# Replacements in a nanobody designed against a Caulobacter GAF domain-containing protein

Target, a GAF domain-containing protein from Caulobacter: MFIAQIYPARDVARVAALRRLEILDTPPTVEFDQIAWSAKTLFETSAAFVSFVDEDRQWFKARAGADMVETDRSASFCSHCIAYRNPLWIEDARDDPRVFDNPFVTGAPFIRFYAGAPIRDVDGWLLGTVCVIDTQPRAHDLRLETGLIALAGMASALLGG

Starting nanobody (numbered sequentially along the chain, not by an antibody scheme): QVQLVESGGGLAKPGGSLRLSCVATGTSISIYDLGWYRQAPGKDRELVAEIETDGTKPYADSVKGRFTISRDDAKNAVYLQMSDLKSEDTAVYYCNIERPPGGGPYGRLIDYWGQGTRVTVSS

This is the structural model for those sequences.
């Protein structure tokens, strides 16, 4: 399985920045939930999330259309987005060498489509994503990608307070 | 072949200033994210500052407000202006350039490192 590559010393600093926010394992909030539901509605997908990538896990601050609270970081699609440092669009996960053997592709929920846009703190650290997933492939759509980037900007602004 | 050469290290007193330079040959830095890292004896290498291609500049907490990273693509160089130096800034400083994995199916991290320049801060 391909593991998203971030230089270790950079990732230590990034995780420290995430943990200083004290956002991990906090209760849901209306503001982040509205971002996740807006992403789901915009894309008309089965699920959307506000995801933060910790040292060993991905943790969901907000979930629309799903009940999952966290996953192993090694199975996180969002880990590839933060390593890429740009919006990530995977039209069909089965055709992507980063994720084709991911347990969420080969087993439930059988992810096919993923799109994610990075969340940054005020200092520029890439902490997570606003993302959507679906079980049907989706061709790249610049208008939808632009909307996802805007939602990630709103999530980033909430971290600044 | 890509080479990075750091310079500008040396001895400084607490409260003093130094400017580190890193000049790249064999590639253009314009397509890379640029960084400065440091390693003190017996410690792991740590990120000091980064300047990304979009201009975003993350800094380590320990240097925020005291150090400034900058780039000059025409001179193929990255700089670290260090001010208000402290004894804990003593380390070998390494410049790094890297390109994150591309969006295609075979993307991988590409990075290059310099040899390092030593900074010593002592009274």
């Amino acid at each position: 399985m391909f593991i998203a590559q971030i230089y270790p010393a950079r990732d230590v600093a990034r995780v420290a920045a995430l943990r200083r926010l004290e956002i991990l394992d906090t209760p849901p909030t209306v503001e982040f939930d509205q971002i996740a539901w807006s992403a789901k509605t915009l894309f008309e997908t089965s699920a959307a999330f506000v995801s933060f990538v910790d040292e060993d896990r991905q943790w969901f601050k907000a979930r629309a259309g799903a009940d999952m609270v966290e996953t192993d970081r090694s199975a996180s699609f969002c880990s590839h987005c933060i390593a890429y440092r740009n919006p990530l669009w995977i039209e069909d996960a089965r055709d992507d060498p980063r994720v084709f053997d991911n347990p969420f592709v080969t087993g439930a929920p059988f992810i096919r489509f993923y799109a994610g846009a990075p969340i940054r703190d005020v200092d520029g650290w890439l902490l997570g994503t606003v993302c959507v997933i679906d079980t049907q492939p989706r061709a790249h759509d610049l208008r939808l990608e632009t909307g996802l980037i805007a939602l990630a900007g709103m999530a980033s602004a909430l971290l600044g307070g | 072949q890509v080479q990075l050469v750091e310079s500008g290290g040396g001895l400084a007193k607490p409260g003093g200033s130094l400017r580190l330079s890193c000049v790249a040959t064999g590639t253009s830095i314009s397509i890379y994210d640029l960084g400065w890292y440091r390693q003190a004896p017996g410690k792991d290498r740590e990120l000091v500052a980064e300047i990304e291609t979009d201009g975003t500049k993350p800094y380590a907490d320990s240097v925020k407000g005291r150090f400034t990273i900058s780039r000059d693509d025409a001179k193929n160089a990255v700089y670290l202006q260090m001010s208000d130096l402290k004894s804990e800034d003593t380390a070998v400083y390494y410049c790094n350039i890297e390109r994150p994995p591309g969006g295609g199916p075979y993307g991988r991290l590409i990075d290059y490192w310099g040899q390092g320049t030593r900074v010593t801060v002592s009274s």

All structures and effects on binding described here were predicted by computation, and none was measured.

## Round 1: P58L/E98L

With leucine replacing both Pro58 in the binder's CDR2 and Glu98 in its CDR3, computed binding went down. Neither the starting design nor this variant could be placed reliably on the target, so no contacts could account for the difference. The starting design remained the parent.

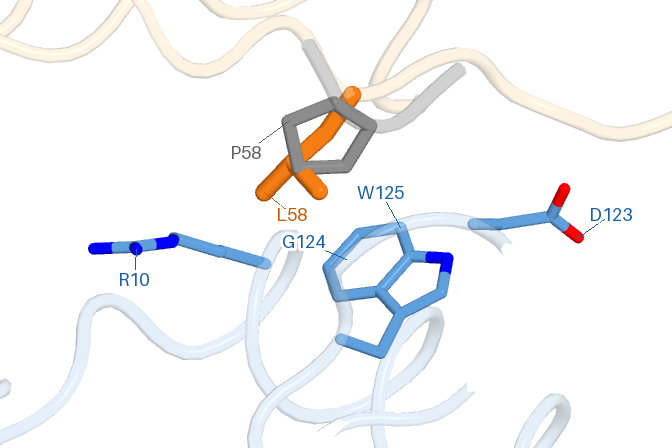
P58L near target Arg10, Asp123, Gly124 and Trp125, with the old side chain in gray, the new one in orange and target residues in blue. Only one of the repeated predictions is pictured each time, with dashes for its possible hydrogen bonds; the text follows the consensus of the predictions, so the two can differ.

## Round 2: T56D/G103S

Replacing Thr56 in CDR2 with aspartate and Gly103 in CDR3 with serine lowered computed binding. The pair added a negative charge and restricted a flexible backbone position, but the pose stayed uncertain and offered no explanation. The parent was retained.

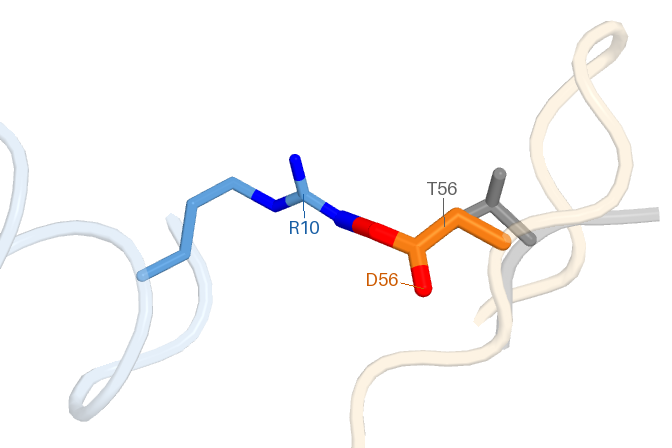
T56D near target Arg10, with the old binder superposed on the new pose.

## Round 3: E52H/E98K/G102K

Computed binding went down when CDR2 Glu52 became histidine and CDR3 Glu98 and Gly102 became lysines. These replacements made the binder considerably more positive, although with the complex still poorly defined, the decline could not be traced to any contact. They were discarded.

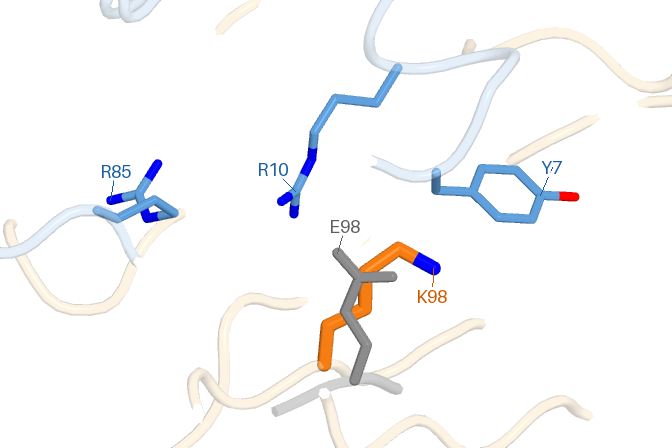
E98K with target Tyr7, Arg10 and Arg85.

## Round 4: E50Y

Tyrosine in place of Glu50, in CDR2, raised computed binding. A well-defined complex emerged, in which Tyr50 lay against the target's helical Arg10 and hydrogen-bonded to both that residue and Arg85 in a loop. A ring that can support an arginine while its hydroxyl accepts hydrogen bonds plausibly helped to settle the pose. This variant became the parent.

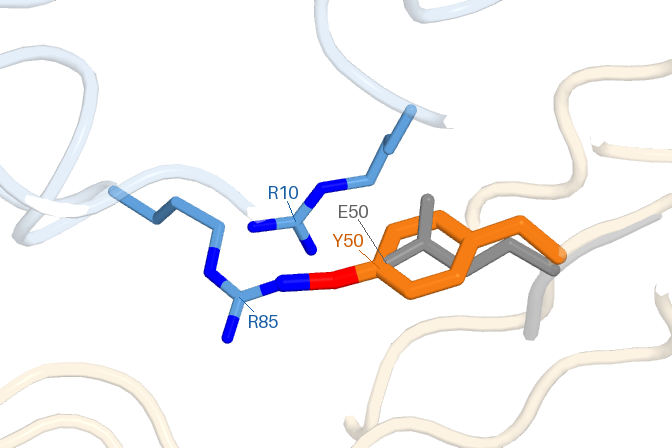
E50Y beside target Arg10 and Arg85.

## Round 5: Y50N

Computed binding fell sharply when the binder's Tyr50 was replaced with asparagine. The model no longer found a dependable pose. Asparagine can form hydrogen bonds, but it is short and uncharged, and probably could not engage target Arg10 and Arg85 as the tyrosine had. The parent kept Tyr50.

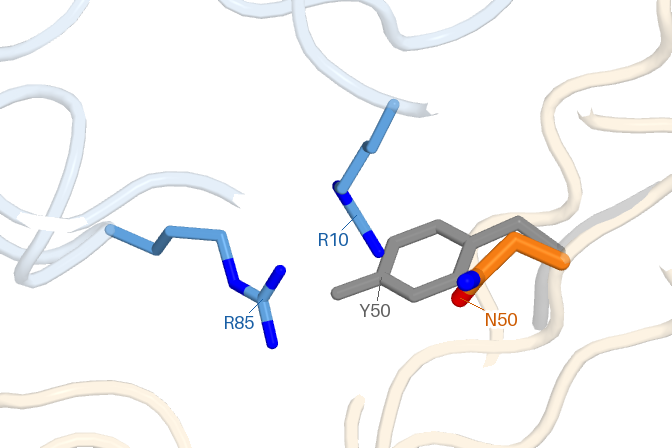
Y50N beside target Arg10 and Arg85.

## Round 6: P100Y/G102P

Two CDR3 replacements, Pro100 to tyrosine and Gly102 to proline, together sent computed binding up. Pro100 had rested on target Arg85, whereas Tyr100 lay against the target's helical Ala83 and Tyr84 and hydrogen-bonded to the backbone of its Gln5. Gly102 had grazed target Tyr84, and Pro102 made no consistent contact.

The tyrosine's new contacts offered the more direct explanation, but proline may also have stiffened the loop, and the effects were not separated. Both replacements were carried forward.

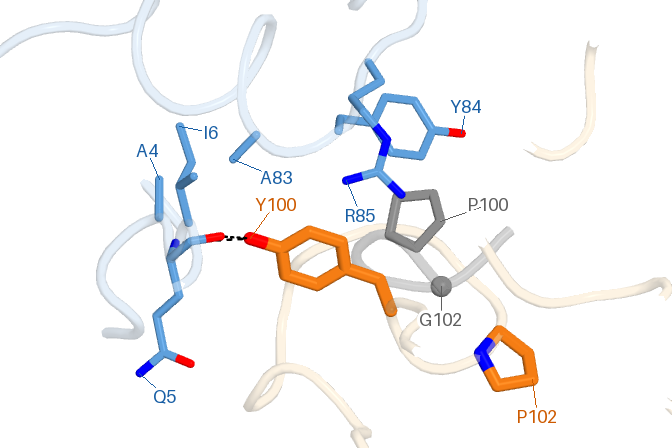
P100Y/G102P with target Ala4, Gln5, Ile6, Ala83, Tyr84 and Arg85.

## Round 7: E52A/Y100F/L109Y

Alanine at CDR2 position 52, combined with phenylalanine at 100 and tyrosine at 109 in CDR3, drove computed binding far down. The pose became unreliable. In the parent, Glu52 had formed a salt bridge with target Arg120, Tyr100 had hydrogen-bonded to the backbone of target Gln5, and Leu109 had lacked a stable partner. Removal of the carboxylate or the hydroxyl could have been responsible, as could the added bulk at 109. The parent was unchanged.

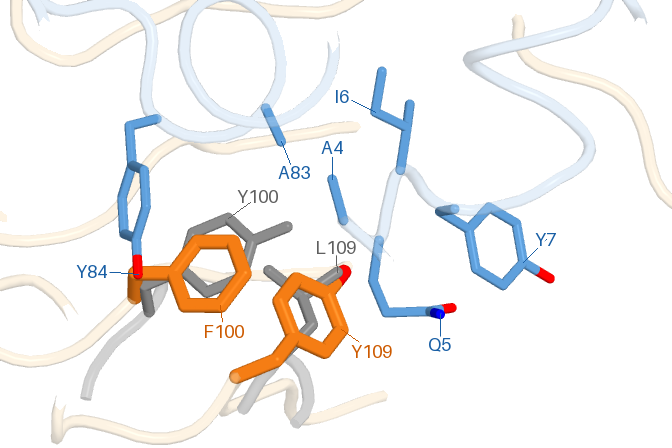
Y100F/L109Y with target Ala4, Gln5, Ile6, Tyr7, Ala83 and Tyr84.

## Round 8: Y50E

Returning the binder's Tyr50 to glutamate increased computed binding. Tyr50 had leaned on target Arg10 and hydrogen-bonded to target Arg85. Glu50 kept the packing against Arg10 and formed salt bridges with both arginines.

This reversed the preference seen in round 4, now in a binder carrying P100Y/G102P. One interpretation was that, once the altered CDR3 held the pose, charge pairing offered more than the ring did. The variant with Glu50 became the parent.

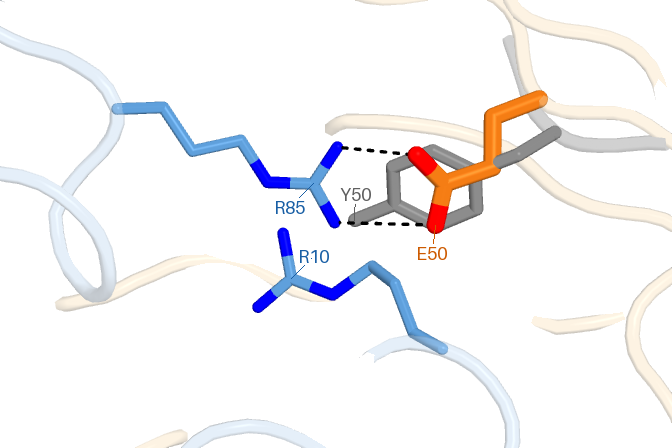
Y50E beside target Arg10 and Arg85.

## Round 9: K57T/L109I

Computed binding held about level after CDR2 Lys57 was replaced with threonine and CDR3 Leu109 with isoleucine. Thr57, like the lysine, only brushed target Asp123, so no firm charge pair had been lost. Ile109 sat more closely against target Gln5 than leucine had, with no evident net benefit. Neither replacement was adopted in this round.

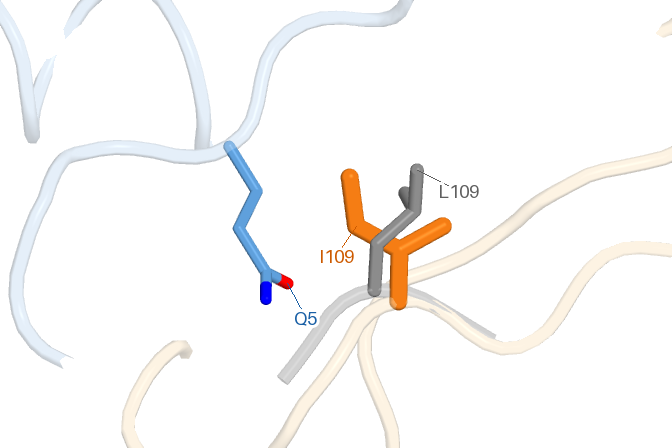
L109I beside target Gln5.

## Round 10: K57R/Y59L

Arginine for Lys57 and leucine for Tyr59, both in CDR2, brought computed binding down. Position 57 remained in only marginal contact with target Asp123. Leu59 made a backbone hydrogen bond to target Trp125, which Tyr59 had scarcely reached, and the binder's Asp61 gained contact with target Arg20. These apparent gains did not explain the decline, and the parent was kept.

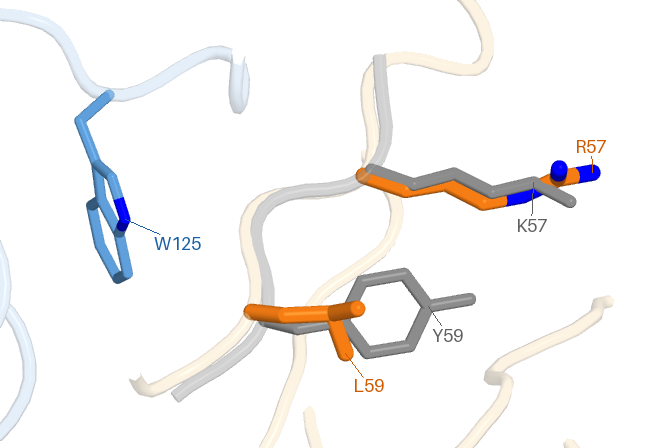
Y59L/K57R with target Trp125.

## Round 11: E98S/Y100W/G107A

A large drop in computed binding followed the CDR3 replacements of Glu98 with serine, Tyr100 with tryptophan and Gly107 with alanine. No trustworthy pose remained. Serine could not reproduce the salt bridges from Glu98 to target Arg10 and Arg85, and the larger tryptophan may have fitted poorly against target Ala83 and Tyr84. Gly107 had only skimmed target Phe2, though its flexibility could have mattered. The contributions could not be separated, and all three replacements were dropped.

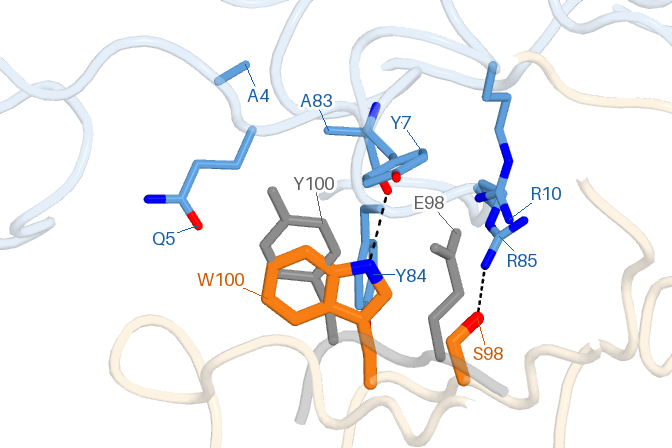
Y100W/E98S with target Ala4, Gln5, Tyr7, Arg10, Ala83, Tyr84 and Arg85.

## Round 12: Y100L/L109E

With leucine at 100 and glutamate at 109 in CDR3, computed binding went down steeply. The binder's placement again became uncertain. Leucine lacked both the ring that had met target Ala83 and Tyr84 and the hydroxyl available to the backbone of target Gln5. Leu109 had been peripheral, but a cost from the new charge there could not be excluded. The parent stayed in place.

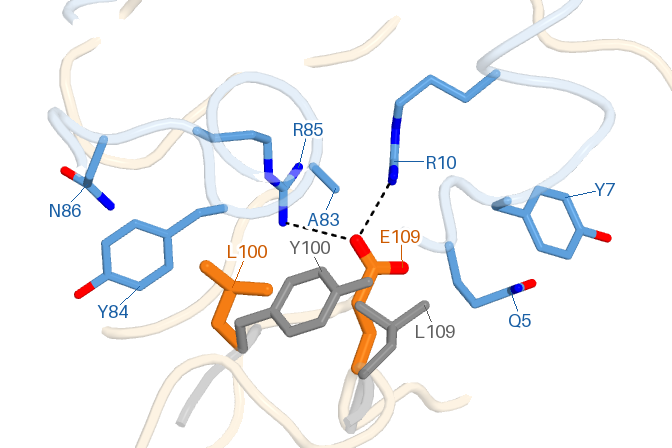
Y100L/L109E with target Gln5, Tyr7, Arg10, Ala83, Tyr84, Arg85 and Asn86.

## Round 13: Y100E/L109I

Pairing glutamate at 100 with isoleucine at 109 in CDR3 also reduced computed binding greatly. The complex lost its defined arrangement. Because L109I had been tolerated alongside K57T in round 9, Y100E was the likelier cause. Despite the arginines nearby, the patch formed by target Ala83 and Tyr84 appeared to suit tyrosine much better than a carboxylate. The variant was set aside.

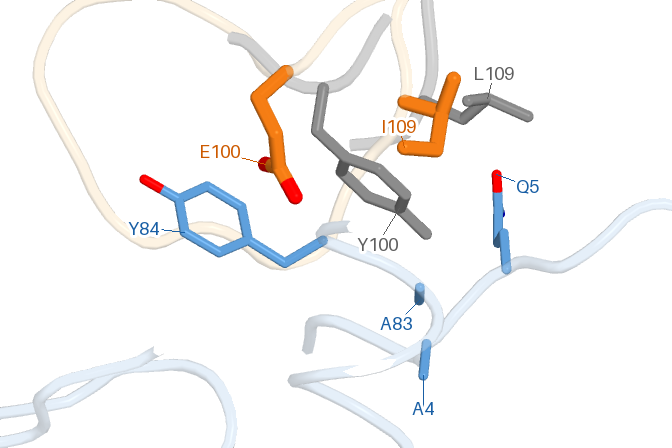
Y100E/L109I with target Ala4, Gln5, Ala83 and Tyr84.

## Round 14: T56I/K57T/Y106G

Computed binding rose when CDR2 Thr56 and Lys57 became isoleucine and threonine, and CDR3 Tyr106 became glycine. Ile56 lay against the same target strand residues as Thr56, Arg120 and Gly124, while Thr57 stayed at the fringe of target Asp123. Tyr106 had rested on target Pro97, whereas Gly106 made only glancing contact with Pro97 and Arg98.

The contacts gave no clear reason for the gain. Isoleucine may have covered the nonpolar stem of Arg120 better, or glycine may have let CDR3 relax. All three replacements entered the parent.

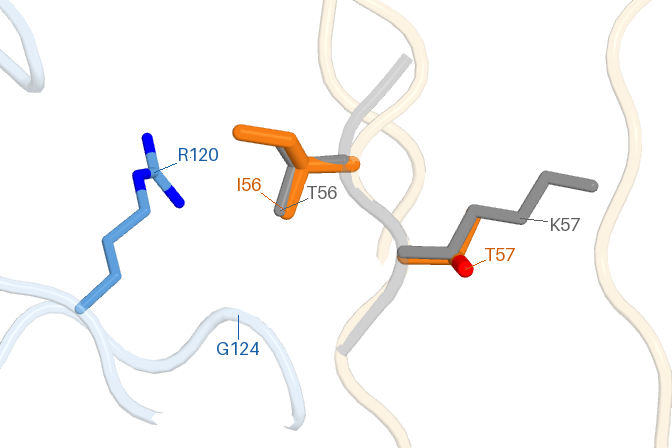
T56I/K57T with target Arg120 and Gly124.

## Round 15: P58Q/L109R

Glutamine for CDR2 Pro58, together with arginine for CDR3 Leu109, pushed computed binding up. Gln58 preserved the proline's packing against target Gly124 and Trp125 and added a hydrogen bond to the Gly124 backbone, which proline has no donor to make. Ile56 of the binder lost its contact with Gly124.

In the parent, Leu109 had made a backbone hydrogen bond to target Gln5. Arg109 instead lay against target Tyr7, an aromatic partner well suited to arginine. Either new interaction might have supplied the gain, and both replacements were kept.

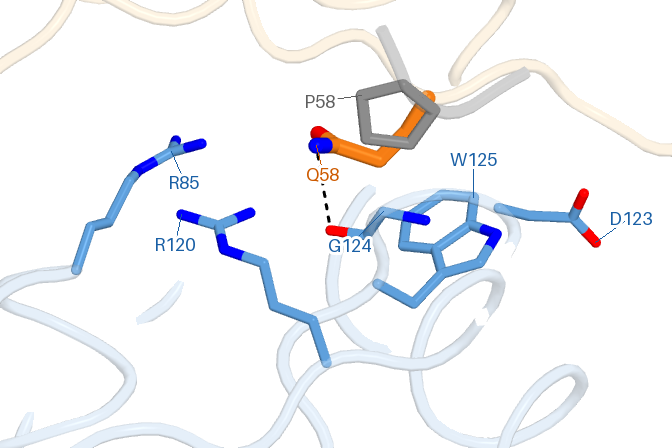
P58Q with target Arg85, Arg120, Asp123, Gly124 and Trp125.

## Round 16: E98Y

The single replacement of CDR3 Glu98 with tyrosine sent computed binding far down. Tyr98 still hydrogen-bonded to target Arg10 and Arg85 and lay against Arg85, but both of the glutamate's salt bridges were gone. Neutral hydrogen bonds thus appeared to be a poor substitute for negative charge at this position. The parent retained Glu98.

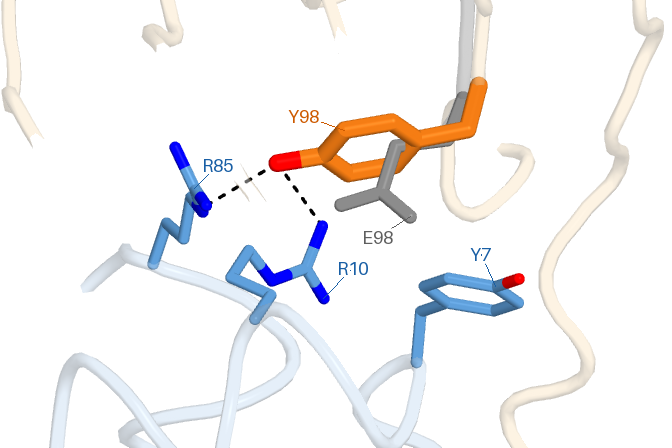
E98Y with target Tyr7, Arg10 and Arg85.

## Round 17: E52Q/Q58P/R109L

Computed binding dropped substantially when CDR2 Glu52 became glutamine and positions 58 and 109 reverted to proline and leucine. Glu52 had lain against target Arg85 and formed salt bridges with Arg85 and Arg120, whereas Gln52 kept only a hydrogen bond to Arg120. Pro58 lost the hydrogen bond to target Gly124, and Leu109 hardly reached target Gln5 and Tyr7. The binder gained a salt bridge from Asp54 to Arg120 and a contact from Ile56 to Gly124, which evidently did not compensate.

The reversions undid round 15, but this loss exceeded that round's gain, suggesting that neutralizing Glu52 carried its own cost. The parent was retained.

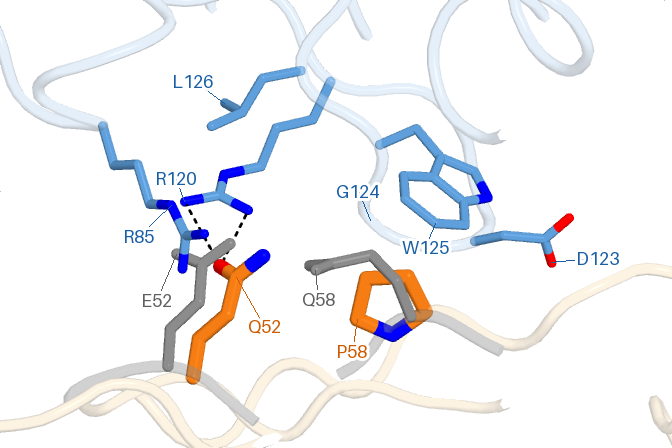
Q58P/E52Q with target Arg85, Arg120, Asp123, Gly124, Trp125 and Leu126.

## Final design

The best design was the one from round 15, carrying T56I/K57T/P58Q/P100Y/G102P/Y106G/L109R. Its computed binding was far above that of the starting nanobody, and its interface was predicted with confidence.

Final sequence: QVQLVESGGGLAKPGGSLRLSCVATGTSISIYDLGWYRQAPGKDRELVAEIETDGITQYADSVKGRFTISRDDAKNAVYLQMSDLKSEDTAVYYCNIERYPPGGPGGRRIDYWGQGTRVTVSS

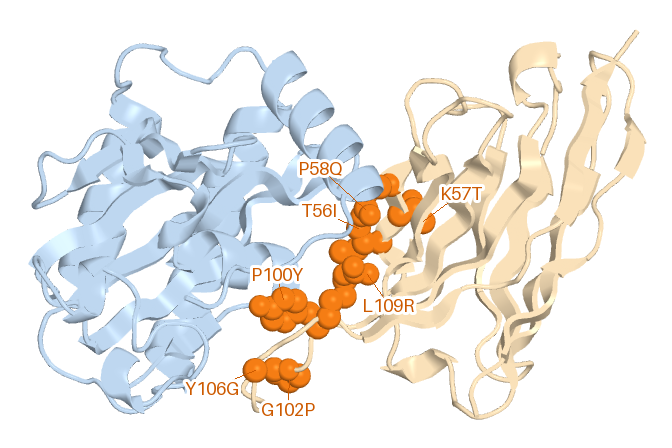
The final complex, with the target in pale blue, the binder in pale orange and side chains that differ from the start as orange spheres.

## What the predictions favored

The predictions favored acidic binder residues facing the target's Arg10, Arg85 and Arg120. Glu50 and Glu98 each paired with Arg10 and Arg85, Glu52 with Arg85 and Arg120, and CDR1 Asp33 with Arg85. Single replacements supported glutamate at 98 and, once P100Y/G102P was present, at 50. The evidence for 52 came from combined replacements.

Next to this cluster, the models favored Tyr100 against target Ala83 and Tyr84, with Pro102 also meeting Tyr84 in the final complex. Along the target's strands, they favored nonpolar Ile56 on Arg120 and hydrogen-bonding Gln58 at Gly124 and Trp125. The target's N-terminal Phe2 and Tyr7 were covered by the binder's Arg108 and Arg109, respectively.

Framework residues, never varied, completed the interface. Tyr37 and Trp113 met target Tyr7, Leu47 met target Arg10 and Trp125, and Asp61 paired with target Arg20. Lys64 paired with target Asp123, though it also sat near the like-charged Arg20.

The predictions argued against removing the charge at 52 or 98 and against asparagine at 50. They also disfavored exchanging Tyr100: every variant with phenylalanine, tryptophan, leucine or glutamate there lost its defined pose, although each carried other replacements too.